Side-chain changes in a minibinder directed at a NifU family protein

The target was a NifU family protein from Bacteroidota.

Target sequence: MPTTLSDTAKREILERVERALDGIRPHLAADGGDVEVVDLTPEGLLKVRWLGNCQSCHMTAITMKAGIEQVILGKVPEVTAVEAVN

Starting binder sequence: SHGYFKNPFMSQEDKKELFFIILYIAFKAIEKLAAKDELIPDEAWEESENILEDAEEEFKDDKRMMRKIKMLRDASIEFRKEYEARMKKILNQ

Folding the sequences together gives this model.
Amino acid sequence: MPTTLSDTAKREILERVERALDGIRPHLAADGGDVEVVDLTPEGLLKVRWLGNCQSCHMTAITMKAGIEQVILGKVPEVTAVEAVN
Amino acid sequence: SHGYFKNPFMSQEDKKELFFIILYIAFKAIEKLAAKDELIPDEAWEESENILEDAEEEFKDDKRMMRKIKMLRDASIEFRKEYEARMKKILNQ
């Protein structure tokens, strides 16, 4: 078996994260944006990277972080917080 | 009320998702103009303010949502102050 129990659990959680994000992505794509999942820590911190957004757009960034957080926390209870790595 | 969350057939979770989507769009429009040092029309500021006002009423019993709404309102207020200060400097050049 090429994966550890931790790796298998992480992969399963990340699949559910991706399904949850797919509901938002059409709205991001309409503005030329996207979100990339970078990592999930053992403590439940989901690390994401914003793609294609305005580089100096603070309000946009925190709105997206809060919105992603609301969706993920509601659908993927193993995730405790979301952080942007940009 | 400006009608943003008045659909009685939409769940509260769907209304929360809608809130973040429409506010994201409104804020992105504002920040794109600011990044080009362009005039931001009053209607753009009003759109974001109306979304926030409606959200404050719709989610008033949801403490986590109210904290997020406050954070976003404060960020918008601070951004507008910085934008106005920057535009004043440009005019004084």

None of these binders was made or assayed, and all structures and effects on binding are predictions.

1. The first mutant carried A75N in helix 3 of the binder, where alanine had only grazed target M59 and I62. Predicted affinity was higher than for the starting binder, and the mutant became the working design. N75 rested against target I62, suggesting that the somewhat longer side chain closed a gap left by alanine.

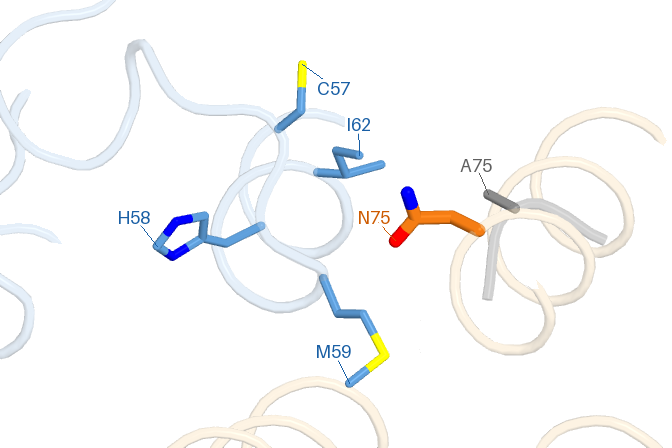
A75N is shown near target C57, H58, M59 and I62, with the old side chain in gray, the new one in orange and target residues in blue. Here and below, any dashes link polar atoms that lie close in one sampled model; some don't hold up in repeat predictions, and the text doesn't count them.

2. L72V shortened a helix 3 leucine that lay against target I62 and T63. The mutant underperformed the working design in silico and was set aside. Valine scarcely reached either residue, so the extra length of leucine was probably needed to cover this largely nonpolar patch.

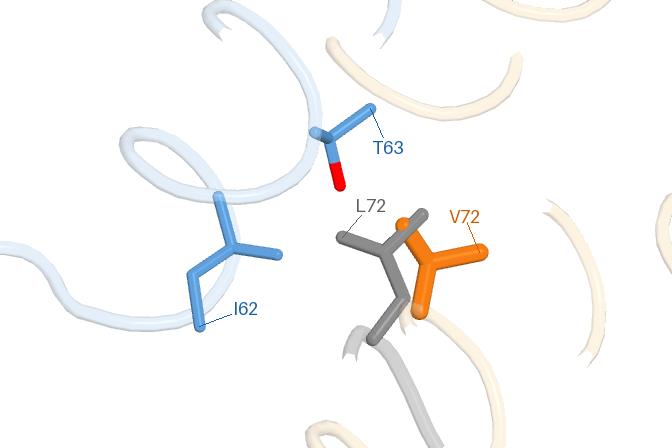
L72V is shown with target I62 and T63.

3. In helix 1, K16S replaced a lysine that leaned on target Q70. The result was a predicted loss, and K16 stayed. Serine made only marginal contact with Q70, and binder E31 no longer packed against target T60. The long lysine chain likely supplied a contact surface that serine could not.

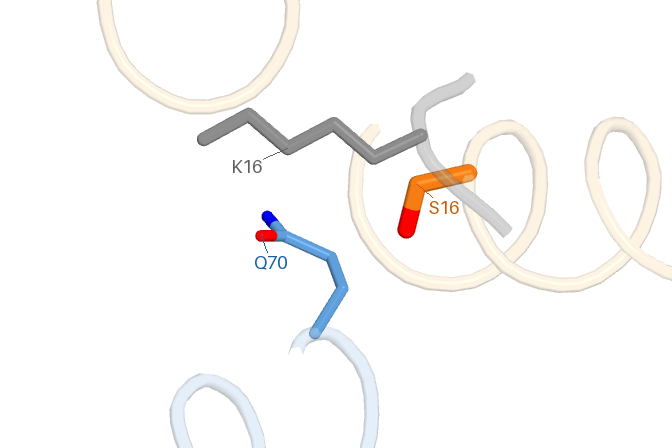
K16S is shown beside target Q70.

4. F27L removed a helix 1 aromatic ring that sat against target M59. Predicted affinity was much lower, and the change was dropped. Leucine still met M59, but packing was lost between binder I30 and target M59 and between binder E31 and target T60. The broad ring may have seated the flexible methionine in a way that supported these neighbouring contacts.

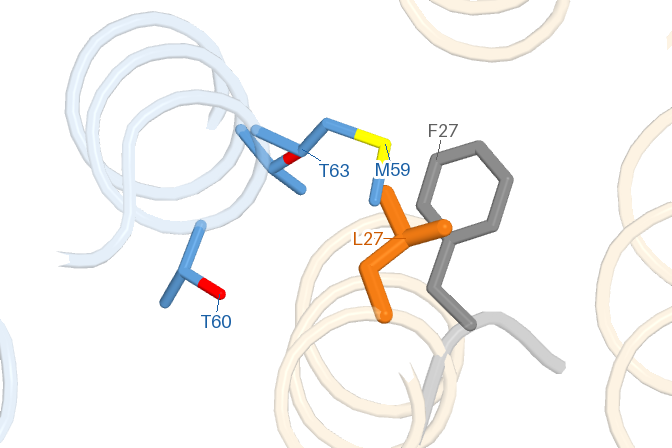
F27L is shown with target M59, T60 and T63.

5. N75Y put a tyrosine in place of the helix 3 asparagine that touched target I62. This was expected to hurt binding greatly, so N75 was retained. Y75 kept the I62 contact and also reached target H58. The contacts alone did not explain the loss, although the site may have suited a modest side chain better than a bulky ring.

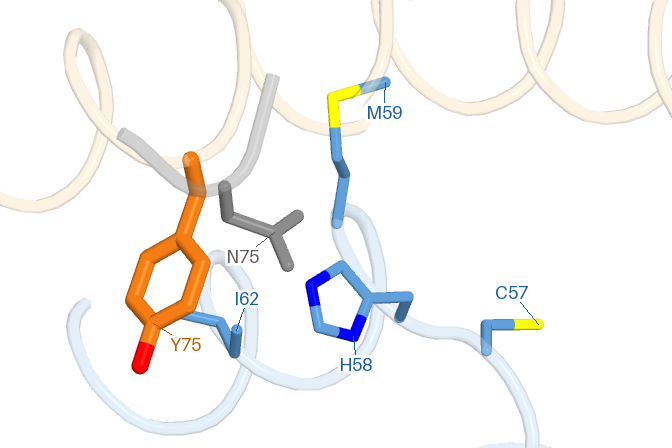
N75Y is shown among target C57, H58, M59 and I62.

6. M65Y altered the helix 3 methionine that lay along target Q70. The mutant underperformed by a wide margin in silico and was discarded. Tyrosine still touched Q70, and binder Y24, K28 and E31 gained contacts with target L28, D31 and C57, respectively, while binder R64 lost target L73. The rigid ring may have shifted the binder into a less favorable fit despite the added contacts.

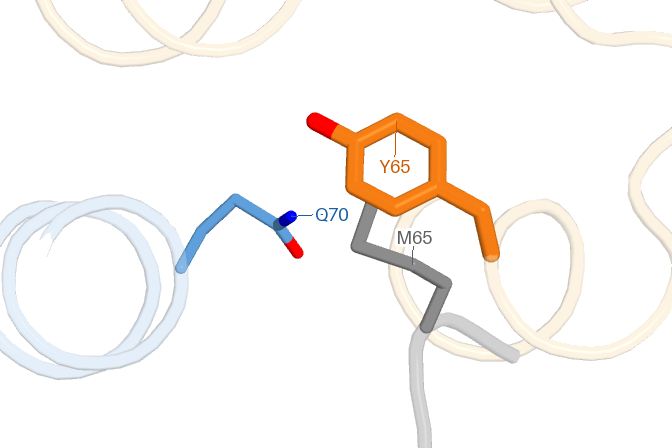
M65Y is shown next to target Q70.

7. K28I+I30F changed two helix 1 residues, the lysine touching target T60 and the isoleucine touching target M59. A large predicted loss followed, and neither change was kept. The mutant could not be placed reliably on the target. Removal of the charge, the added bulk or both might have been responsible.

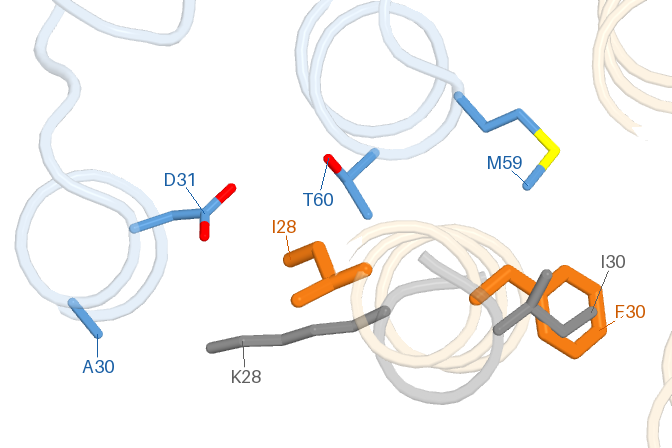
K28I+I30F is overlaid on the earlier design's pose, with target A30, D31, M59 and T60.

8. M65Q exchanged the binder methionine beside target Q70 for a polar residue of similar length. Predicted affinity was far lower, leaving M65 in place. No dependable model of the complex emerged. Together with the tyrosine result, this suggested that the position needed a side chain both flexible and nonpolar.

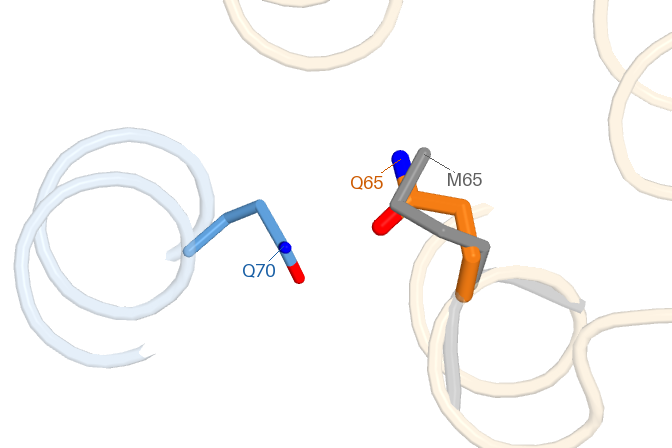
M65Q is overlaid on the earlier design's pose, beside target Q70.

9. E31V replaced a helix 1 glutamate that contacted target H58, M59 and T60, hydrogen bonding to the backbone of M59 and T60 and to the T60 side chain. The change was expected to hurt severely and was not adopted. Its binding arrangement was uncertain, but a branched, nonpolar side chain was plausibly a poor partner for these exposed polar groups.

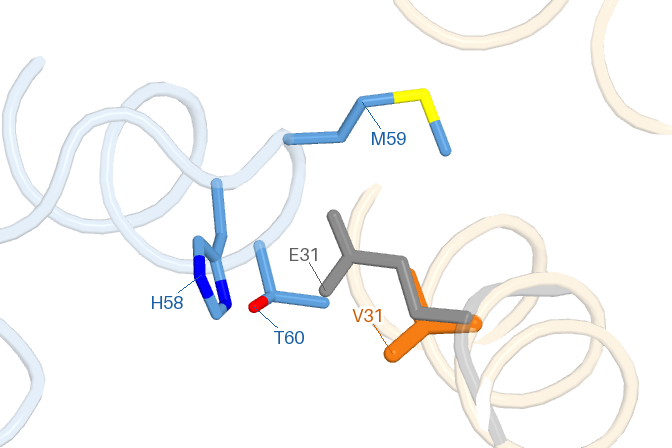
E31V is superimposed on the earlier design's pose, with target H58, M59 and T60.

10. F27S substituted a small polar residue for the binder phenylalanine against target M59. The predicted loss was large, and F27 remained. Serine, like leucine, still touched M59. Merely reaching the methionine therefore seemed insufficient, and the wide aromatic face, a common partner for methionine sulfur, probably mattered.

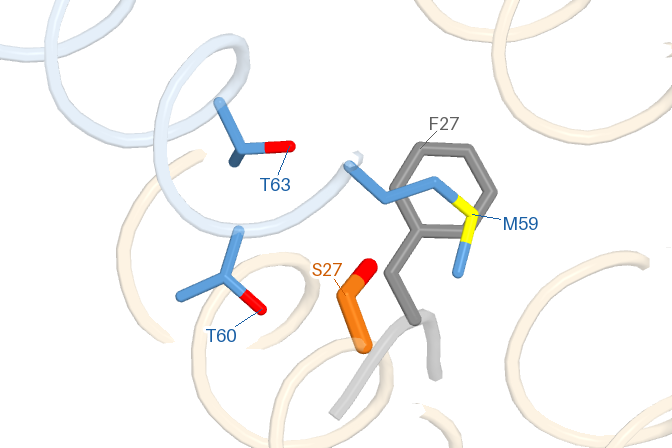
F27S is shown with target M59, T60 and T63.

11. F20Q+F27Y altered two helix 1 phenylalanines, F20 lying across target A66, G67 and Q70, and F27 against target M59. The pair greatly underperformed in silico and was rejected. The new contacts could not be assigned with confidence. Glutamine may have covered the flat alanine and glycine surface poorly, or the added hydroxyl may have been unwelcome near M59, but neither change was examined alone.

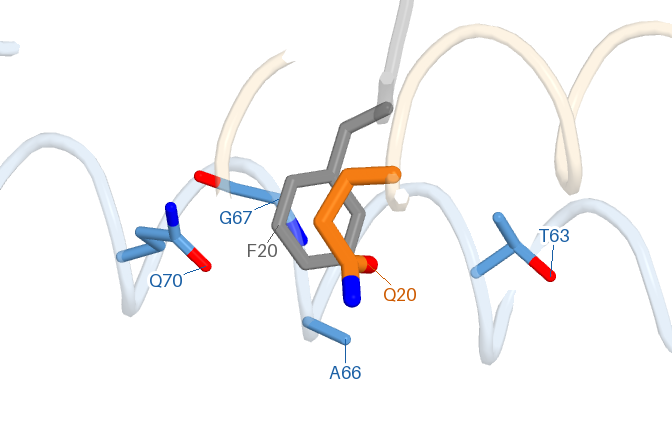
F20Q is shown with target T63, A66, G67 and Q70.

12. E31S shortened the binder glutamate that hydrogen bonded to target M59 and T60. Predicted affinity was much lower, and the working design was unchanged. Modelling gave no trustworthy placement. Polarity alone apparently did not satisfy this position, perhaps because serine was too small.

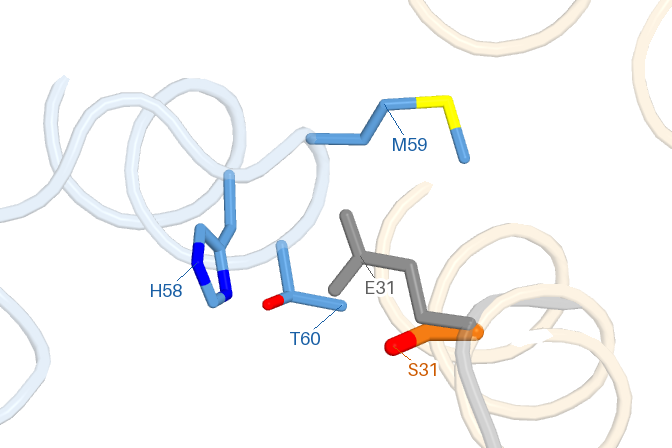
E31S is laid onto the earlier design's pose, with target H58, M59 and T60.

13. E17S+F20Q combined changes at the helix 1 glutamate touching target V71 and the phenylalanine covering target A66, G67 and Q70. The outcome was a large predicted loss, and both were discarded. The geometry of the complex was unresolved. Both mutants containing F20Q had now fared badly, which cast suspicion on removal of that ring without excluding effects of the accompanying changes.

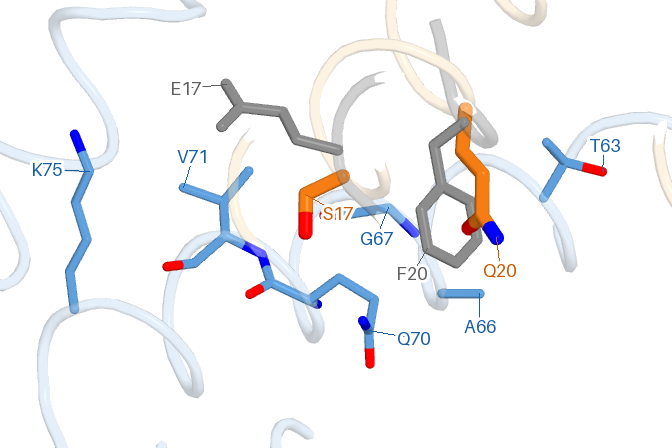
E17S+F20Q is shown with target T63, A66, G67, Q70, V71 and K75.

14. E31F introduced an aromatic ring where the binder glutamate met target H58, M59 and T60. This mutant fell far short of the working design in silico and was not pursued. Its position on the target was uncertain. A large hydrophobic group may have crowded the polar backbone at the start of this target helix.

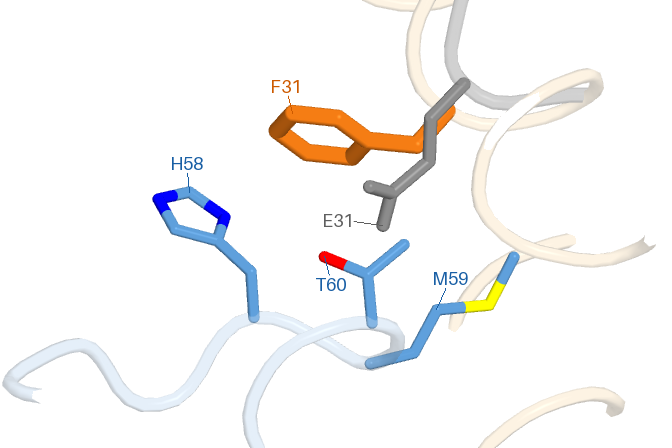
E31F is shown near target H58, M59 and T60.

15. E31R reversed the charge of the same binder residue, again facing target H58, M59 and T60. It was expected to hurt binding substantially and was left out. No reliable contacts could be read from the model. Arginine was possibly too long, and its positive charge ill matched to backbone amides that were themselves hydrogen bond donors.

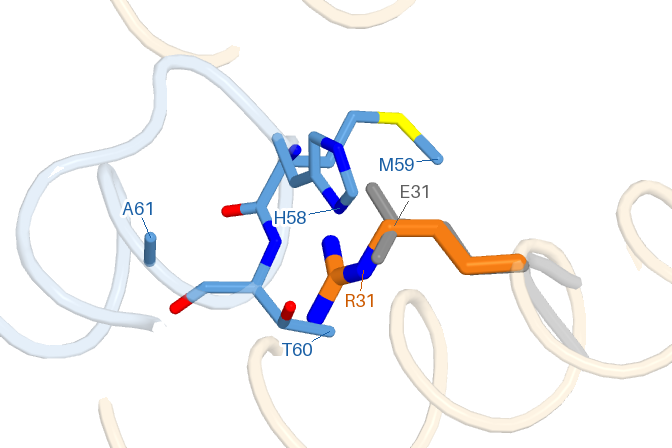
E31R is laid onto the earlier design's pose, with target H58, M59, T60 and A61.

16. Y24L replaced a helix 1 tyrosine that spanned target D31, T60 and M64. Predicted affinity was lower, so Y24 was kept. Leucine touched target T60 and T63 but gave up D31 and M64, while binder K28 gained contact with target D31. The longer tyrosine probably bridged these parts of the target more effectively.

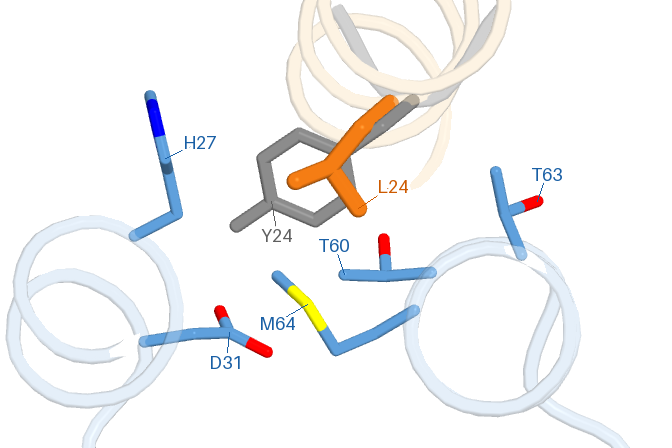
Y24L is shown among target H27, D31, T60, T63 and M64.

17. E31N+K68Y changed the helix 1 glutamate bonded to target M59 and T60, together with a helix 3 lysine that formed a salt bridge with target E69. The mutant outperformed the working design in silico and replaced it. N31 only skimmed target H58, M59 and T60, whereas Y68 lay against target A66 and hydrogen bonded to E69. Binder E13 gained contact with target G74, and binder K28 lost target T60. Tyrosine may have added packing while preserving a polar link, but this comparison could not divide the credit. In this combination, the glutamate's hydrogen bonds were dispensable.

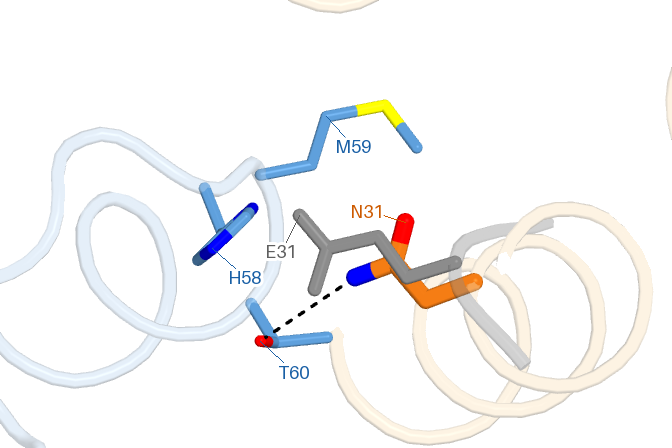
E31N is shown with target H58, M59 and T60.

18. I25H altered a helix 1 isoleucine that had only brushed target H27. The result was a predicted gain, and the change joined the working design. H25 formed a hydrogen bond with target H27. Turning a marginal nonpolar contact into a directed polar one was the likely benefit.

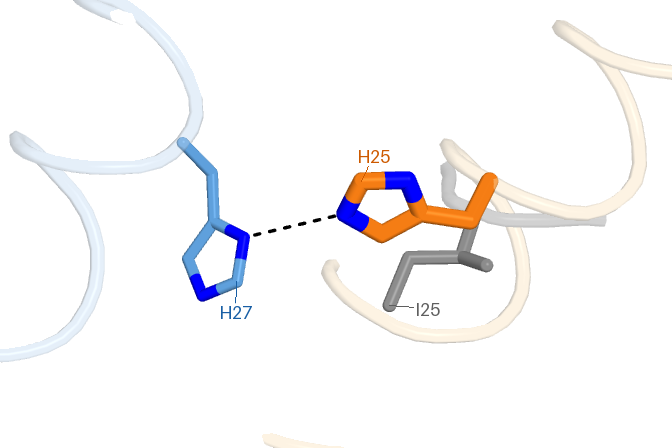
I25H is shown beside target H27.

19. N31E restored glutamate in place of the binder asparagine, which by then rested against target C57. Predicted affinity was lower, and N31 was retained. Glutamate regained its contacts with target H58, M59 and T60, including the hydrogen bonds, and binder Y24, K28 and I30 picked up target D31, T60 and M59, respectively. Further along the helix, however, binder E13, E17 and I21 lost target G74, G23 and I24. Asparagine was thus preferred in this background, possibly because anchoring one end of helix 1 through glutamate compromised the fit of the other.

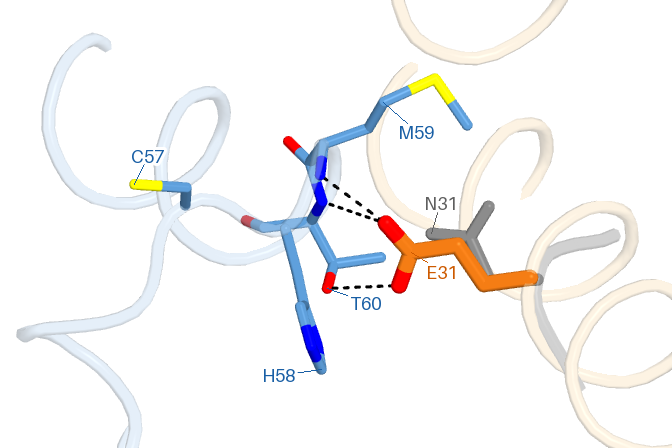
N31E is shown with target C57, H58, M59 and T60.

The best design overall was mutant 18, which carried I25H+E31N+K68Y+A75N. It far outperformed the starting binder in silico, and its interface was modelled with confidence.

Final binder sequence: SHGYFKNPFMSQEDKKELFFIILYHAFKAINKLAAKDELIPDEAWEESENILEDAEEEFKDDKRMMRYIKMLRDNSIEFRKEYEARMKKILNQ

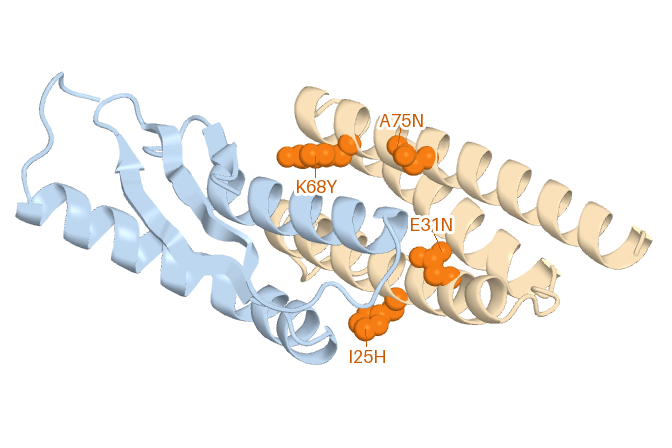
The whole final complex is shown with the target in pale blue, the binder in pale orange and the side chains that differ from the start as orange spheres.

Taken together, the predictions favored an aromatic and nonpolar core on binder helices 1 and 3. It comprised F27 against target M59, Y24 across target T60 and M64, L72 on target I62 and T63, and the flexible M65 beside target Q70, which the long K16 also reached. Binder F20, over target A66, G67 and Q70, probably belonged to this core, although it was changed only in pairs.

Around the core, the predictions favored polar side chains of suitable size: histidine at binder position 25 to hydrogen bond with target H27, asparagine at 75 near target M59 and I62, and asparagine at 31 near target C57, with glutamate the runner-up there. Tyrosine at 68 appeared to suit target A66 and E69, though its own contribution was never isolated. In the final model, binder Y24 and K28 also made polar links to target D31, and binder E17 formed a salt bridge with target K75.

The changes to avoid, by these predictions, were smaller side chains at binder positions 16, 24, 27 and 72, tyrosine or glutamine at 65, tyrosine at 75, and valine, serine, phenylalanine or arginine at 31. Added contacts or hydrogen bonds at one site did not ensure a predicted gain, and were best judged alongside the fit of the whole interface.